Editing an antibody Fv against the YhcZ helix-turn-helix domain

The starting design was an antibody Fv set against the LuxR-type helix-turn-helix domain of YhcZ, an uncharacterized transcriptional regulator from Bacillus subtilis. All structures and binding outcomes here were computed, and none was measured in an assay.

Target sequence: EKEKYYQLTRREKDVLTEIANGKSNKEIAAALFISEKTVKTHVSNLLAKLEVADRTQAALFAVKYN

Starting design: VH: QVQLVQSGAEVKKPGSSVKVSCKASGGTFSLSEVSWVRQAPGQGLEYLGYIYTLTGLARYNQKFKGRVTITADKSTSTAYMELSSLRSEDTAVYYCARSSLLVLELTPMAYWGQGTMVTVSS VL: DVVMTQSPLSLPVTLGQPASISCRSSQSLLDDFGEDQLYWFQQRPGQSPRRLIYKASNRSSGVPDRFSGSGSGTDFTLKISRVEAEDVGVYYCMQDYKTSNTFGQGTKLEIK

Structure prediction before any mutation:
């Protein structure tokens, strides 16, 4: 579990934190100064790396391993 | 022109804390990432952590085991780094470094402060 | 953690001659957008670091064109086409792909 977190890139970890704070992709893009398209790519990649099905499961992961 | 001005040198006793300020002028402070880096005498650069100034999201080098806290005050355009439980090996010059915003992405550590010498001695 | 290894650690160079500094990372720094998250900094004696290169090959504003960066993945190079006296200092590579950011050990460039 913790090993999956270590596999995330810096940007993926930043996105994951904002997901756990309940932010939409548009809000994350504004907060991290990246495009919404880039956010979607980071979300897809972090879901795959964490082996979770959706944003809700990713948020639960973030709260646990924050 | 972006300028980062850091607080003055400090002499601290072991076990105490130090809080270094980094005041930004020029550019838009809330559209930046501020990183903190230190350099012990005669040594290389060591990363401490960073903060997104818009939201206050901060992340830290795990080596410091929660001794580092990085904050930002948008109203004064100032970032802060606090290091607690100081040891003699924390003696170093502490730098802040601010990102540059390009069209698509922030790029890290584009502008650097002058450095703050922190000396930890018994 | 990503380990950044520079070589050489000490680089004496004759004025006007080229210089080349190698940086190798323990993991690929090439991101999902095709960009290498590798950065170069110069620290002149008694001064703060100054960013030279961002994303492996792009010169930062105000950096002379005699400085160039190249490489991708795990192997990167900083080149100075003609070394000038003002180029004396320590050069660092840094990765910004994984947390925590890590610096190479530094390469001290000296005029011989």
């Amino acid at each position: 579990e913790k090993e999956k977190y270590y596999q995330l890139t810096r940007r993926e970890k930043d996105v994951l934190t904002e997901i756990a704070n309940g932010k939409s992709n548009k809000e994350i893009a504004a907060a991290l100064f990246i495009s919404e398209k880039t956010v979607k790519t980071h979300v897809s990649n972090l879901l795959a790396k964490l082996e979770v099905a959706d944003r809700t499961q990713a948020a639960l992961f973030a709260v646990k391993y924050n | 022109q972006v300028q980062l001005v850091q607080s003055g040198a400090e002499v601290k006793k072991p076990g105490s804390s130090v809080k270094v300020s980094c005041k930004a002028s020029g550019g838009t402070f809330s559209l930046s990432e501020v990183s903190w880096v230190r350099q012990a005498p005669g040594q290389g650069l060591e990363y401490l952590g960073y903060i997104y100034t818009l939201t206050g999201l901060a992340r830290y080098n795990q080596k410091f085991k929660g001794r580092v806290t990085i904050t930002a005050d948008k109203s004064t355009s100032t970032a802060y780094m606090e290091l607690s439980s100081l040891r003699s090996e924390d003696t170093a010059v502490y730098y802040c470094a601010r990102s540059s915003l390009l069209v698509l992405e922030l790029t890290p550590m584009a502008y650097w402060g002058q450095g703050t010498m922190v000396t930890v001695s018994s | 953690d990503v380990v950044m290894t520079q070589s050489p650690l000490s680089l004496p160079v004759t004025l006007g001659q080229p210089a080349s500094i190698s940086c190798r990372s323990s993991q690929s720094l090439l991101d999902d957008f095709g960009e290498d998250q590798l950065y170069w900094f110069q620290q002149r004696p008694g001064q703060s670091p100054r960013r030279l290169i961002y994303k492996a090959s792009n010169r930062s504003s105000g950096v002379p064109d005699r400085f160039s960066g190249s490489g991708s993945g795990t192997d990167f190079t900083l080149k100075i086409s003609r070394v000038e006296a003002e180029d004396v200092g320590v050069y660092y590579c840094m990765q910004d792909y994984k947390t925590s950011n890590t610096f190479g050990q530094g390469t001290k460039l000296e005029i011989k």

Numbering runs sequentially along each chain and follows no antibody scheme. Binder residues carry a VH or VL label, and residues without one belong to the target.

The Fv straddled a charged target helix. VH Glu33 and VL Asp96 formed salt bridges with Arg10, while VH Tyr50, VH Tyr52 and VH Arg59 converged on Asp14. On one side, several VH side chains gathered around the target's Phe33. On the other, VL Phe33 lay against Thr38, Thr41 and His42. This Fv was the first working design, the running best from which each variant was made and against which it was judged.

The first variant, VL Asp32Arg, was predicted to bind far more weakly. The aspartate in CDR-L1 had hydrogen-bonded to Asn45 while sitting near the like charge of Glu12. Reversing its charge might seem to relieve that repulsion, but no reliable pose emerged. Arginine may have been too long for the site, or too close to the target's Lys49.

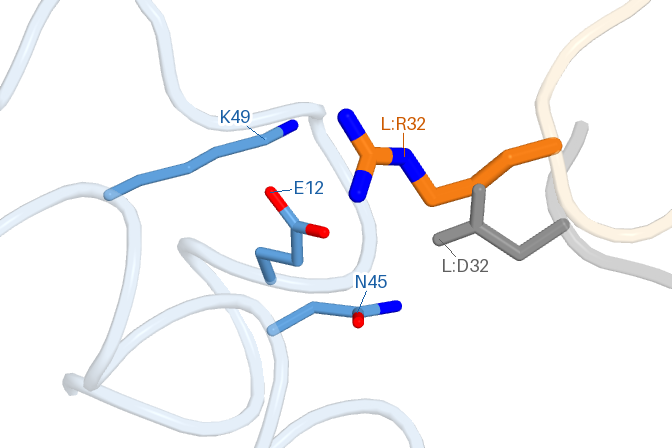
VL Asp32Arg beside Glu12, Asn45 and Lys49, with the old side chain in gray, the new one in orange and target residues in blue. Each close-up shows one of several predicted models, with close polar atoms joined by dashes; the text counts only contacts that most of the models share.

VL Tyr97Ile, in CDR-L3, left computed binding about level and was not kept. Isoleucine rested on Thr9 as tyrosine had, and the backbone-to-backbone hydrogen bond with Arg10 survived, with some reshuffling of VH contacts elsewhere. The aromatic ring appeared dispensable.

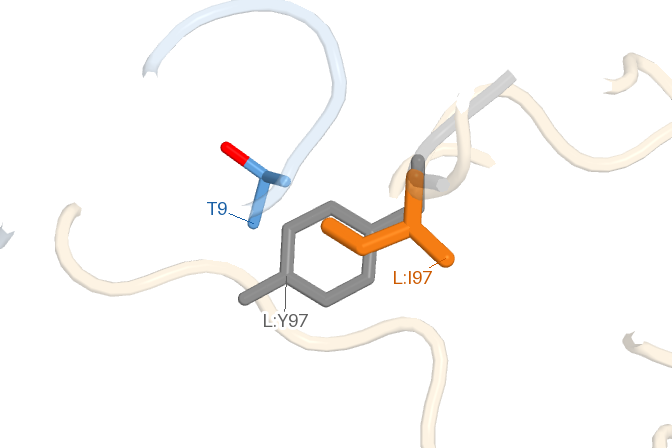
VL Tyr97Ile next to target Thr9.

With VH Tyr52Lys, computed binding went down. This CDR-H2 tyrosine had linked two patches, hydrogen-bonding to Arg11 and Asp14 while leaning on Leu32 and Phe33. The variant could not be placed with confidence, but a positive charge plausibly sat badly between a target arginine and those nonpolar side chains.

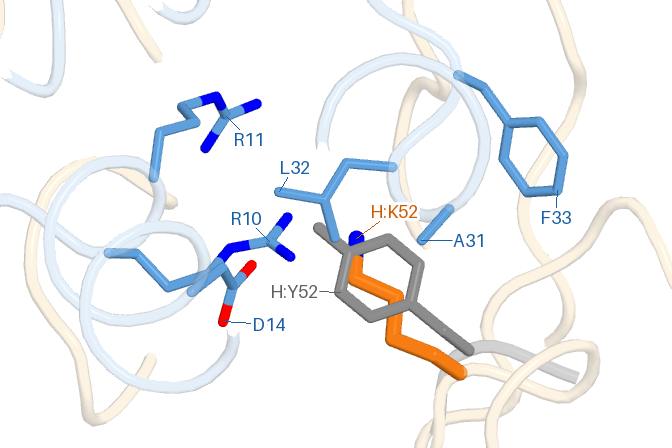
VH Tyr52Lys among target Arg11, Asp14, Leu32 and Phe33.

VL Asp32Phe was predicted to bind more weakly. Phenylalanine removed the negative charge near Glu12, but its side chain could not replace the hydrogen bond to Asn45. There was no dependable structure to inspect, though this result and the arginine one together suggested that a small polar residue mattered more here than relief from repulsion.

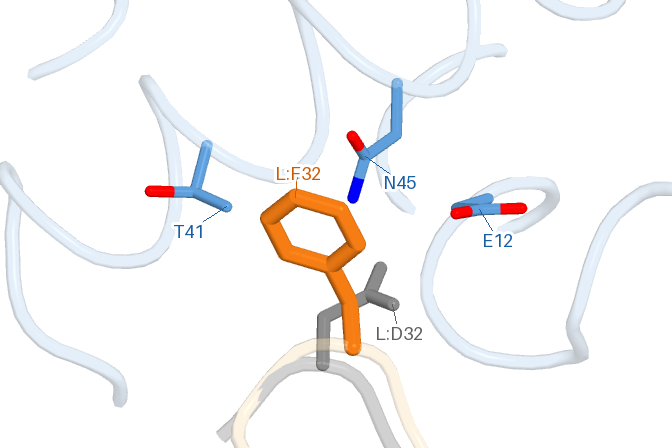
VL Asp32Phe with target Glu12, Thr41 and Asn45.

VH Glu105Ile made little difference to predicted binding and was set aside. The CDR-H3 glutamate had only grazed Arg11 and Phe33, and isoleucine found no lasting partner. A hydrogen bond from VL Thr99 to Lys13 disappeared without evident cost.

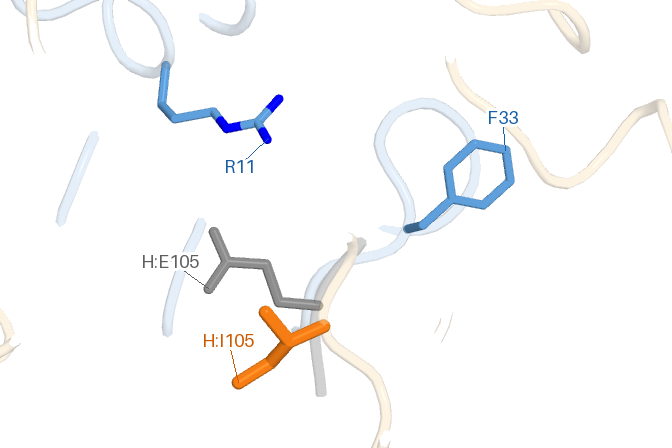
VH Glu105Ile near target Arg11 and Phe33.

The combination VH Tyr52Ile/VH Leu104Asp/VL Glu35Asn left computed binding essentially unchanged, so the working design stayed as it was. Isoleucine gave up the tyrosine's hydrogen bonds and only brushed the same patch. VH Asp104 lost the leucine's faint contacts, and VL position 35 had no steady contact before or after. Elsewhere, VH Leu57 settled against Asp14 and VH Gln62 hydrogen-bonded to Tyr6, while VH Glu33 came near the like charge of Asp14. A smaller neutral residue seemed tolerable at VH position 52, although the accompanying edits may have offset a loss.

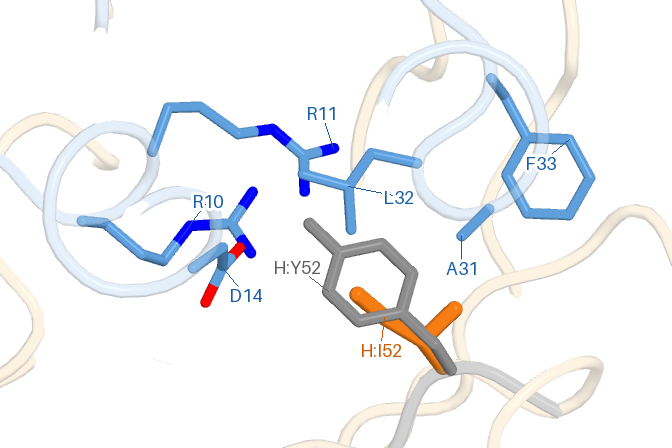
VH Tyr52Ile facing target Arg11, Asp14, Leu32 and Phe33.

VH Leu101Met was predicted to bind about as tightly as the working design and was not adopted. The longer, flexible methionine in CDR-H3 packed against Phe33, which leucine had hardly reached. VL Asp32 gained a salt bridge with Lys49, and Arg11 traded its hydrogen bond with VH Tyr52 for one with VL Gln37. The new contacts brought no net benefit.

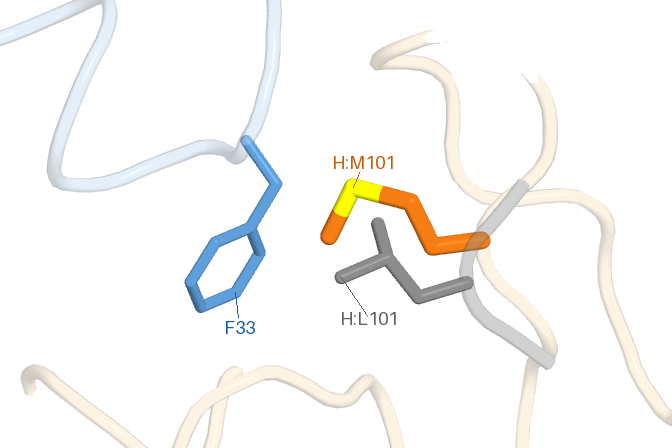
VH Leu101Met alongside target Phe33.

VH Tyr52Trp sent computed binding sharply down. Tryptophan kept an aromatic surface but lacked the hydroxyl available to Arg11 and Asp14, and the complex had no trustworthy pose. Since the isoleucine variant had also lacked that hydroxyl and held level, excess bulk between Asp14 and the Phe33 loop was the likelier problem.

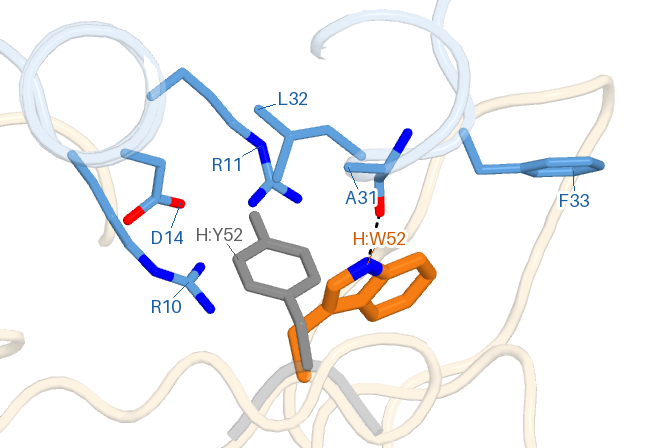
VH Tyr52Trp amid target Arg11, Asp14, Leu32 and Phe33.

For VH Tyr50Asn, the prediction was much weaker binding. The CDR-H2 tyrosine had lain against Arg10 and Asp14 and hydrogen-bonded to the latter. Asparagine can also form hydrogen bonds, but it was probably too short to reach Asp14 or to replace the ring's packing. No reliable pose was available to check this.

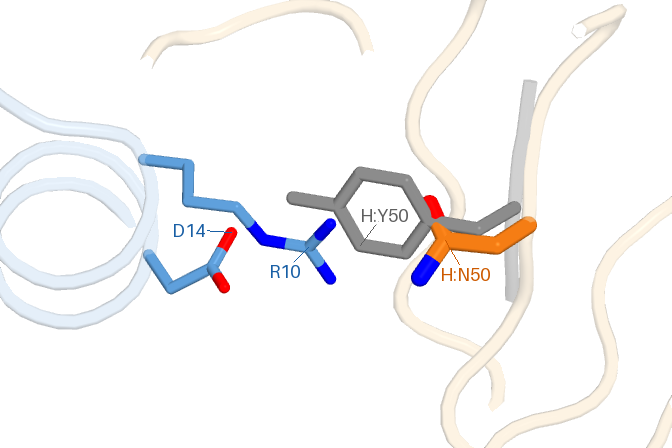
VH Tyr50Asn with target Arg10 and Asp14.

VL Asp96Tyr lowered computed binding by a large margin. The CDR-L3 aspartate had been one of the acidic partners of Arg10, and the variant's placement was uncertain. Putting a large neutral ring there removed the charge needed for that salt bridge and may also have crowded the arginine.

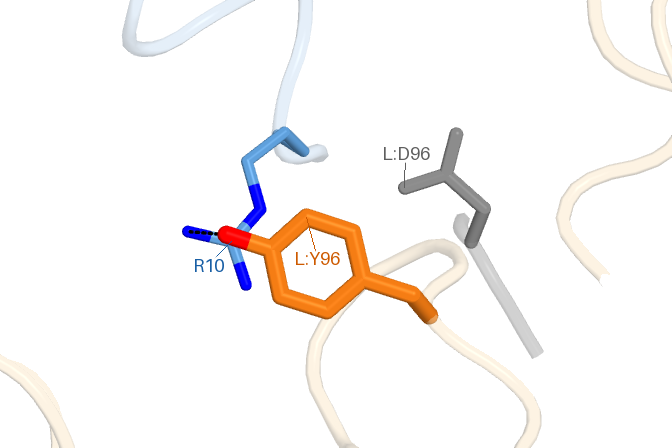
VL Asp96Tyr beside target Arg10.

After VH Leu104Trp, computed binding stayed about where it was. Leucine had skimmed Phe33 and Ile34, whereas tryptophan rested on Ser35. VH Gln62 gained a hydrogen bond to Tyr6, and VH Tyr52 lost its bond to Arg11. This CDR-H3 position seemed to accept very different side chains, and the starting Fv remained the working design.

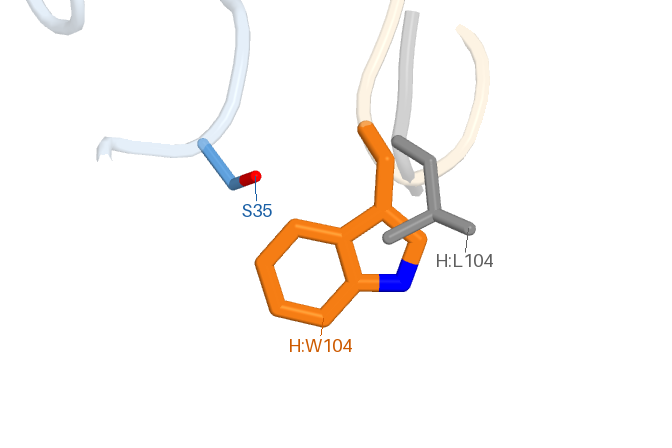
VH Leu104Trp next to target Ser35.

VL Tyr97Leu was predicted to bind more tightly and became the working design. Leucine kept both the packing against Thr9 and the backbone hydrogen bond with Arg10, and VL Asp32 picked up a salt bridge with Lys49. That bridge had also appeared with VH Leu101Met, without a gain, so the contacts did not fully explain the result. Leucine branches farther from the backbone than isoleucine and is smaller than tyrosine, which may have suited the loop better than either.

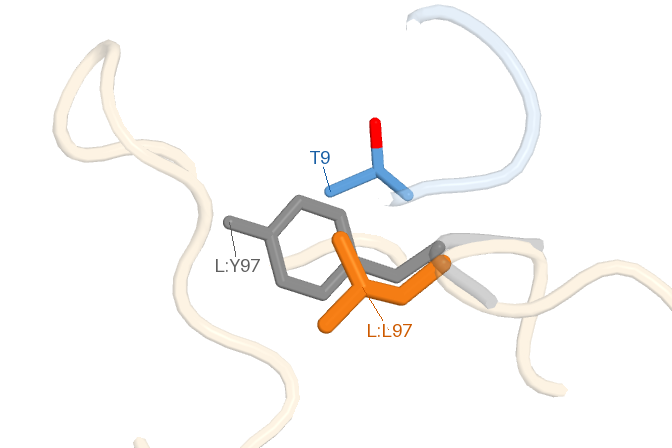
VL Tyr97Leu against target Thr9.

With VH Glu33Asp/VL Asp32Trp/VL Leu97Glu, computed binding fell steeply, and the edits were dropped. In the working design, VH Glu33 had formed salt bridges with Arg10 and Arg11, VL Asp32 had engaged Asn45 and Lys49, and VL Leu97 had covered Thr9. The variant shortened the first, made the second bulky and neutral, and put a charge on the third. It yielded no convincing pose, and the blame could not be assigned to any one edit.

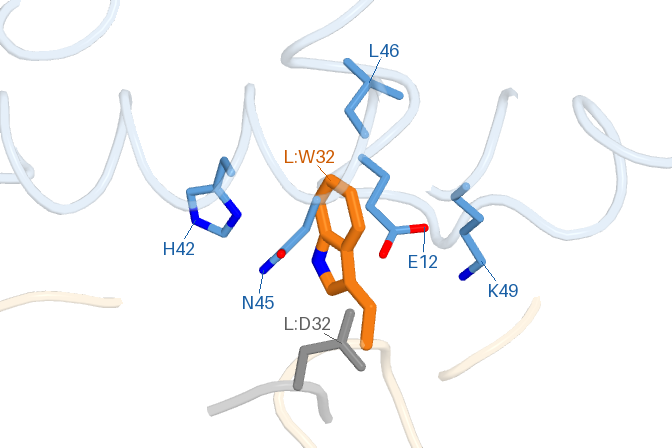
VL Asp32Trp among target Glu12, His42, Asn45, Leu46 and Lys49.

VH Leu31Arg, in CDR-H1, raised computed binding and joined VL Tyr97Leu in the working design. Both the old and new side chains packed against the target's Phe33, so no new partner accounted for the gain. Arginine can offer an aromatic ring both a hydrocarbon stem and a cation-pi interaction, which is one possible reason.

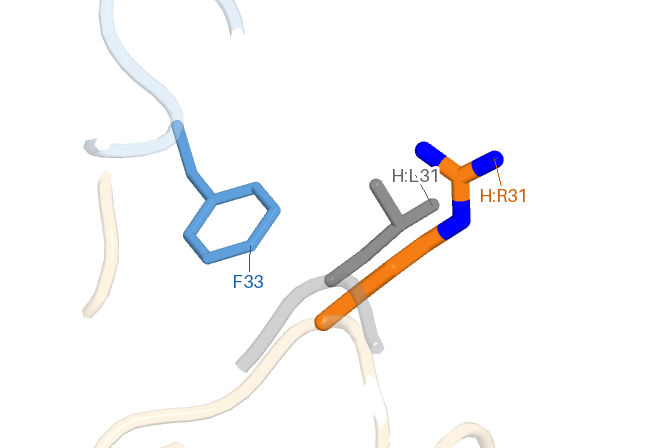
VH Leu31Arg beside target Phe33.

VL Lys98Leu had no clear effect on predicted binding, and the lysine stayed. Its hydrogen bond to the backbone of Gln7 gave way to a glancing contact between leucine and Arg10. Meanwhile, VH Glu105 gained a backbone hydrogen bond with Phe33 and VH Leu106 lost one to Arg11. The bond to Gln7 apparently contributed little, or its loss was compensated.

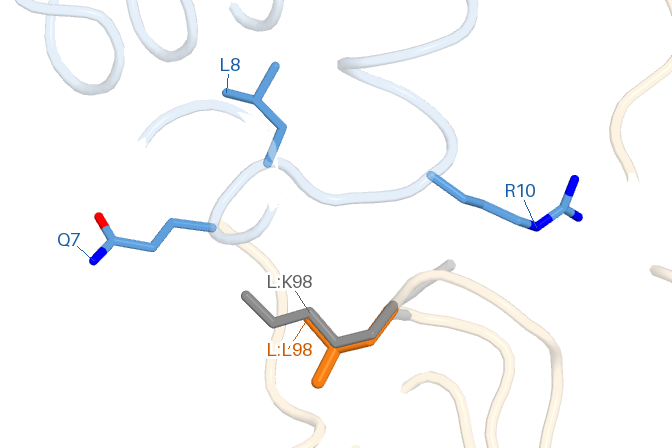
VL Lys98Leu near target Gln7, Leu8 and Arg10.

VH Ser30Asp/VH Leu54Arg/VH Leu104Gly was predicted to bind slightly more tightly, and all three edits were carried forward. VH Arg54 preserved the leucine's contact with Phe33 and added a hydrogen bond to the backbone of Ala30, near a helix end where carbonyls can welcome a positive donor. VH Asp30 and VH Gly104 made only marginal contact, like the residues they replaced. The arginine was the most visible change, but no variant tested it alone.

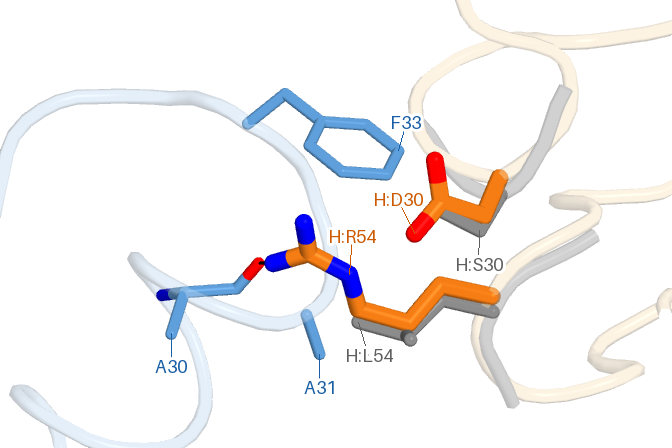
VH Leu54Arg and VH Ser30Asp with target Ala30, Ala31 and Phe33.

With VH Asp30Ile/VH Ser32Leu/VL Phe33Asn, computed binding went down, and the working design was retained. Both VH positions stayed at the fringe of the target's Phe33. VL Asn33 lost the ring's packing against Thr38, Thr41 and His42, keeping only light contact with that helix. VL Asp32 also lost its hydrogen bond to Asn45, and VH Leu57 left Glu18. New VH contacts with Ala30, Phe33 and Ser35 did not make up the difference. Loss of the VL ring was a plausible cause, though it was not isolated.

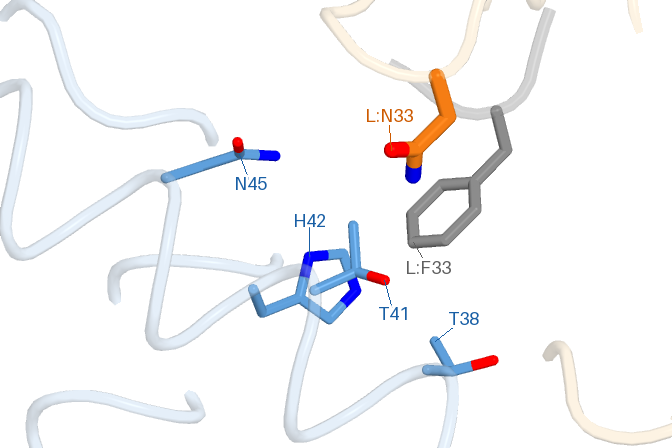
VL Phe33Asn facing target Thr38, Thr41, His42 and Asn45.

The best design overall carried VH Ser30Asp/VH Leu31Arg/VH Leu54Arg/VH Leu104Gly/VL Tyr97Leu. It was predicted to bind far more tightly than the starting Fv, with moderate confidence in the modelled interface.

Final design: VH: QVQLVQSGAEVKKPGSSVKVSCKASGGTFDRSEVSWVRQAPGQGLEYLGYIYTRTGLARYNQKFKGRVTITADKSTSTAYMELSSLRSEDTAVYYCARSSLLVGELTPMAYWGQGTMVTVSS VL: DVVMTQSPLSLPVTLGQPASISCRSSQSLLDDFGEDQLYWFQQRPGQSPRRLIYKASNRSSGVPDRFSGSGSGTDFTLKISRVEAEDVGVYYCMQDLKTSNTFGQGTKLEIK

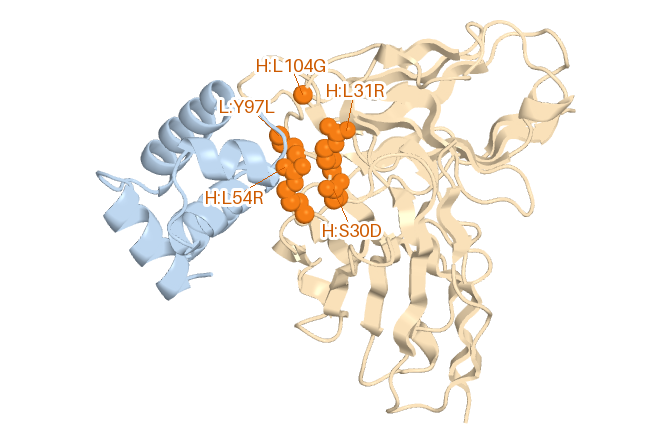
The whole final complex, with the target in pale blue, the binder in pale orange and side chains that differ from the start as orange spheres.

Taken together, the predictions favored a binder that met the target's charged helix with matching chemistry. That meant acids at VL position 96 and VH position 33 for Arg10, the latter also reaching Arg11, and a tyrosine at VH position 50 for Asp14. VH Arg59 also paired with Asp14, though it was never varied. VH position 52 appeared to need a neutral side chain no larger than tyrosine.

On the flanks, the predictions favored leucine at VL position 97 over Thr9 and arginine at VH position 31 against the target's Phe33, with weaker evidence for another arginine at VH position 54. They also favored keeping VL Asp32 for Asn45 and Lys49, despite nearby Glu12, and probably the ring of VL Phe33. The changes to avoid were large residues at VL positions 32 and 96, lysine or tryptophan at VH position 52, and asparagine at VH position 50. Nonpolar substitutions at VH positions 101, 104 and 105 were tolerated but brought no predicted gain.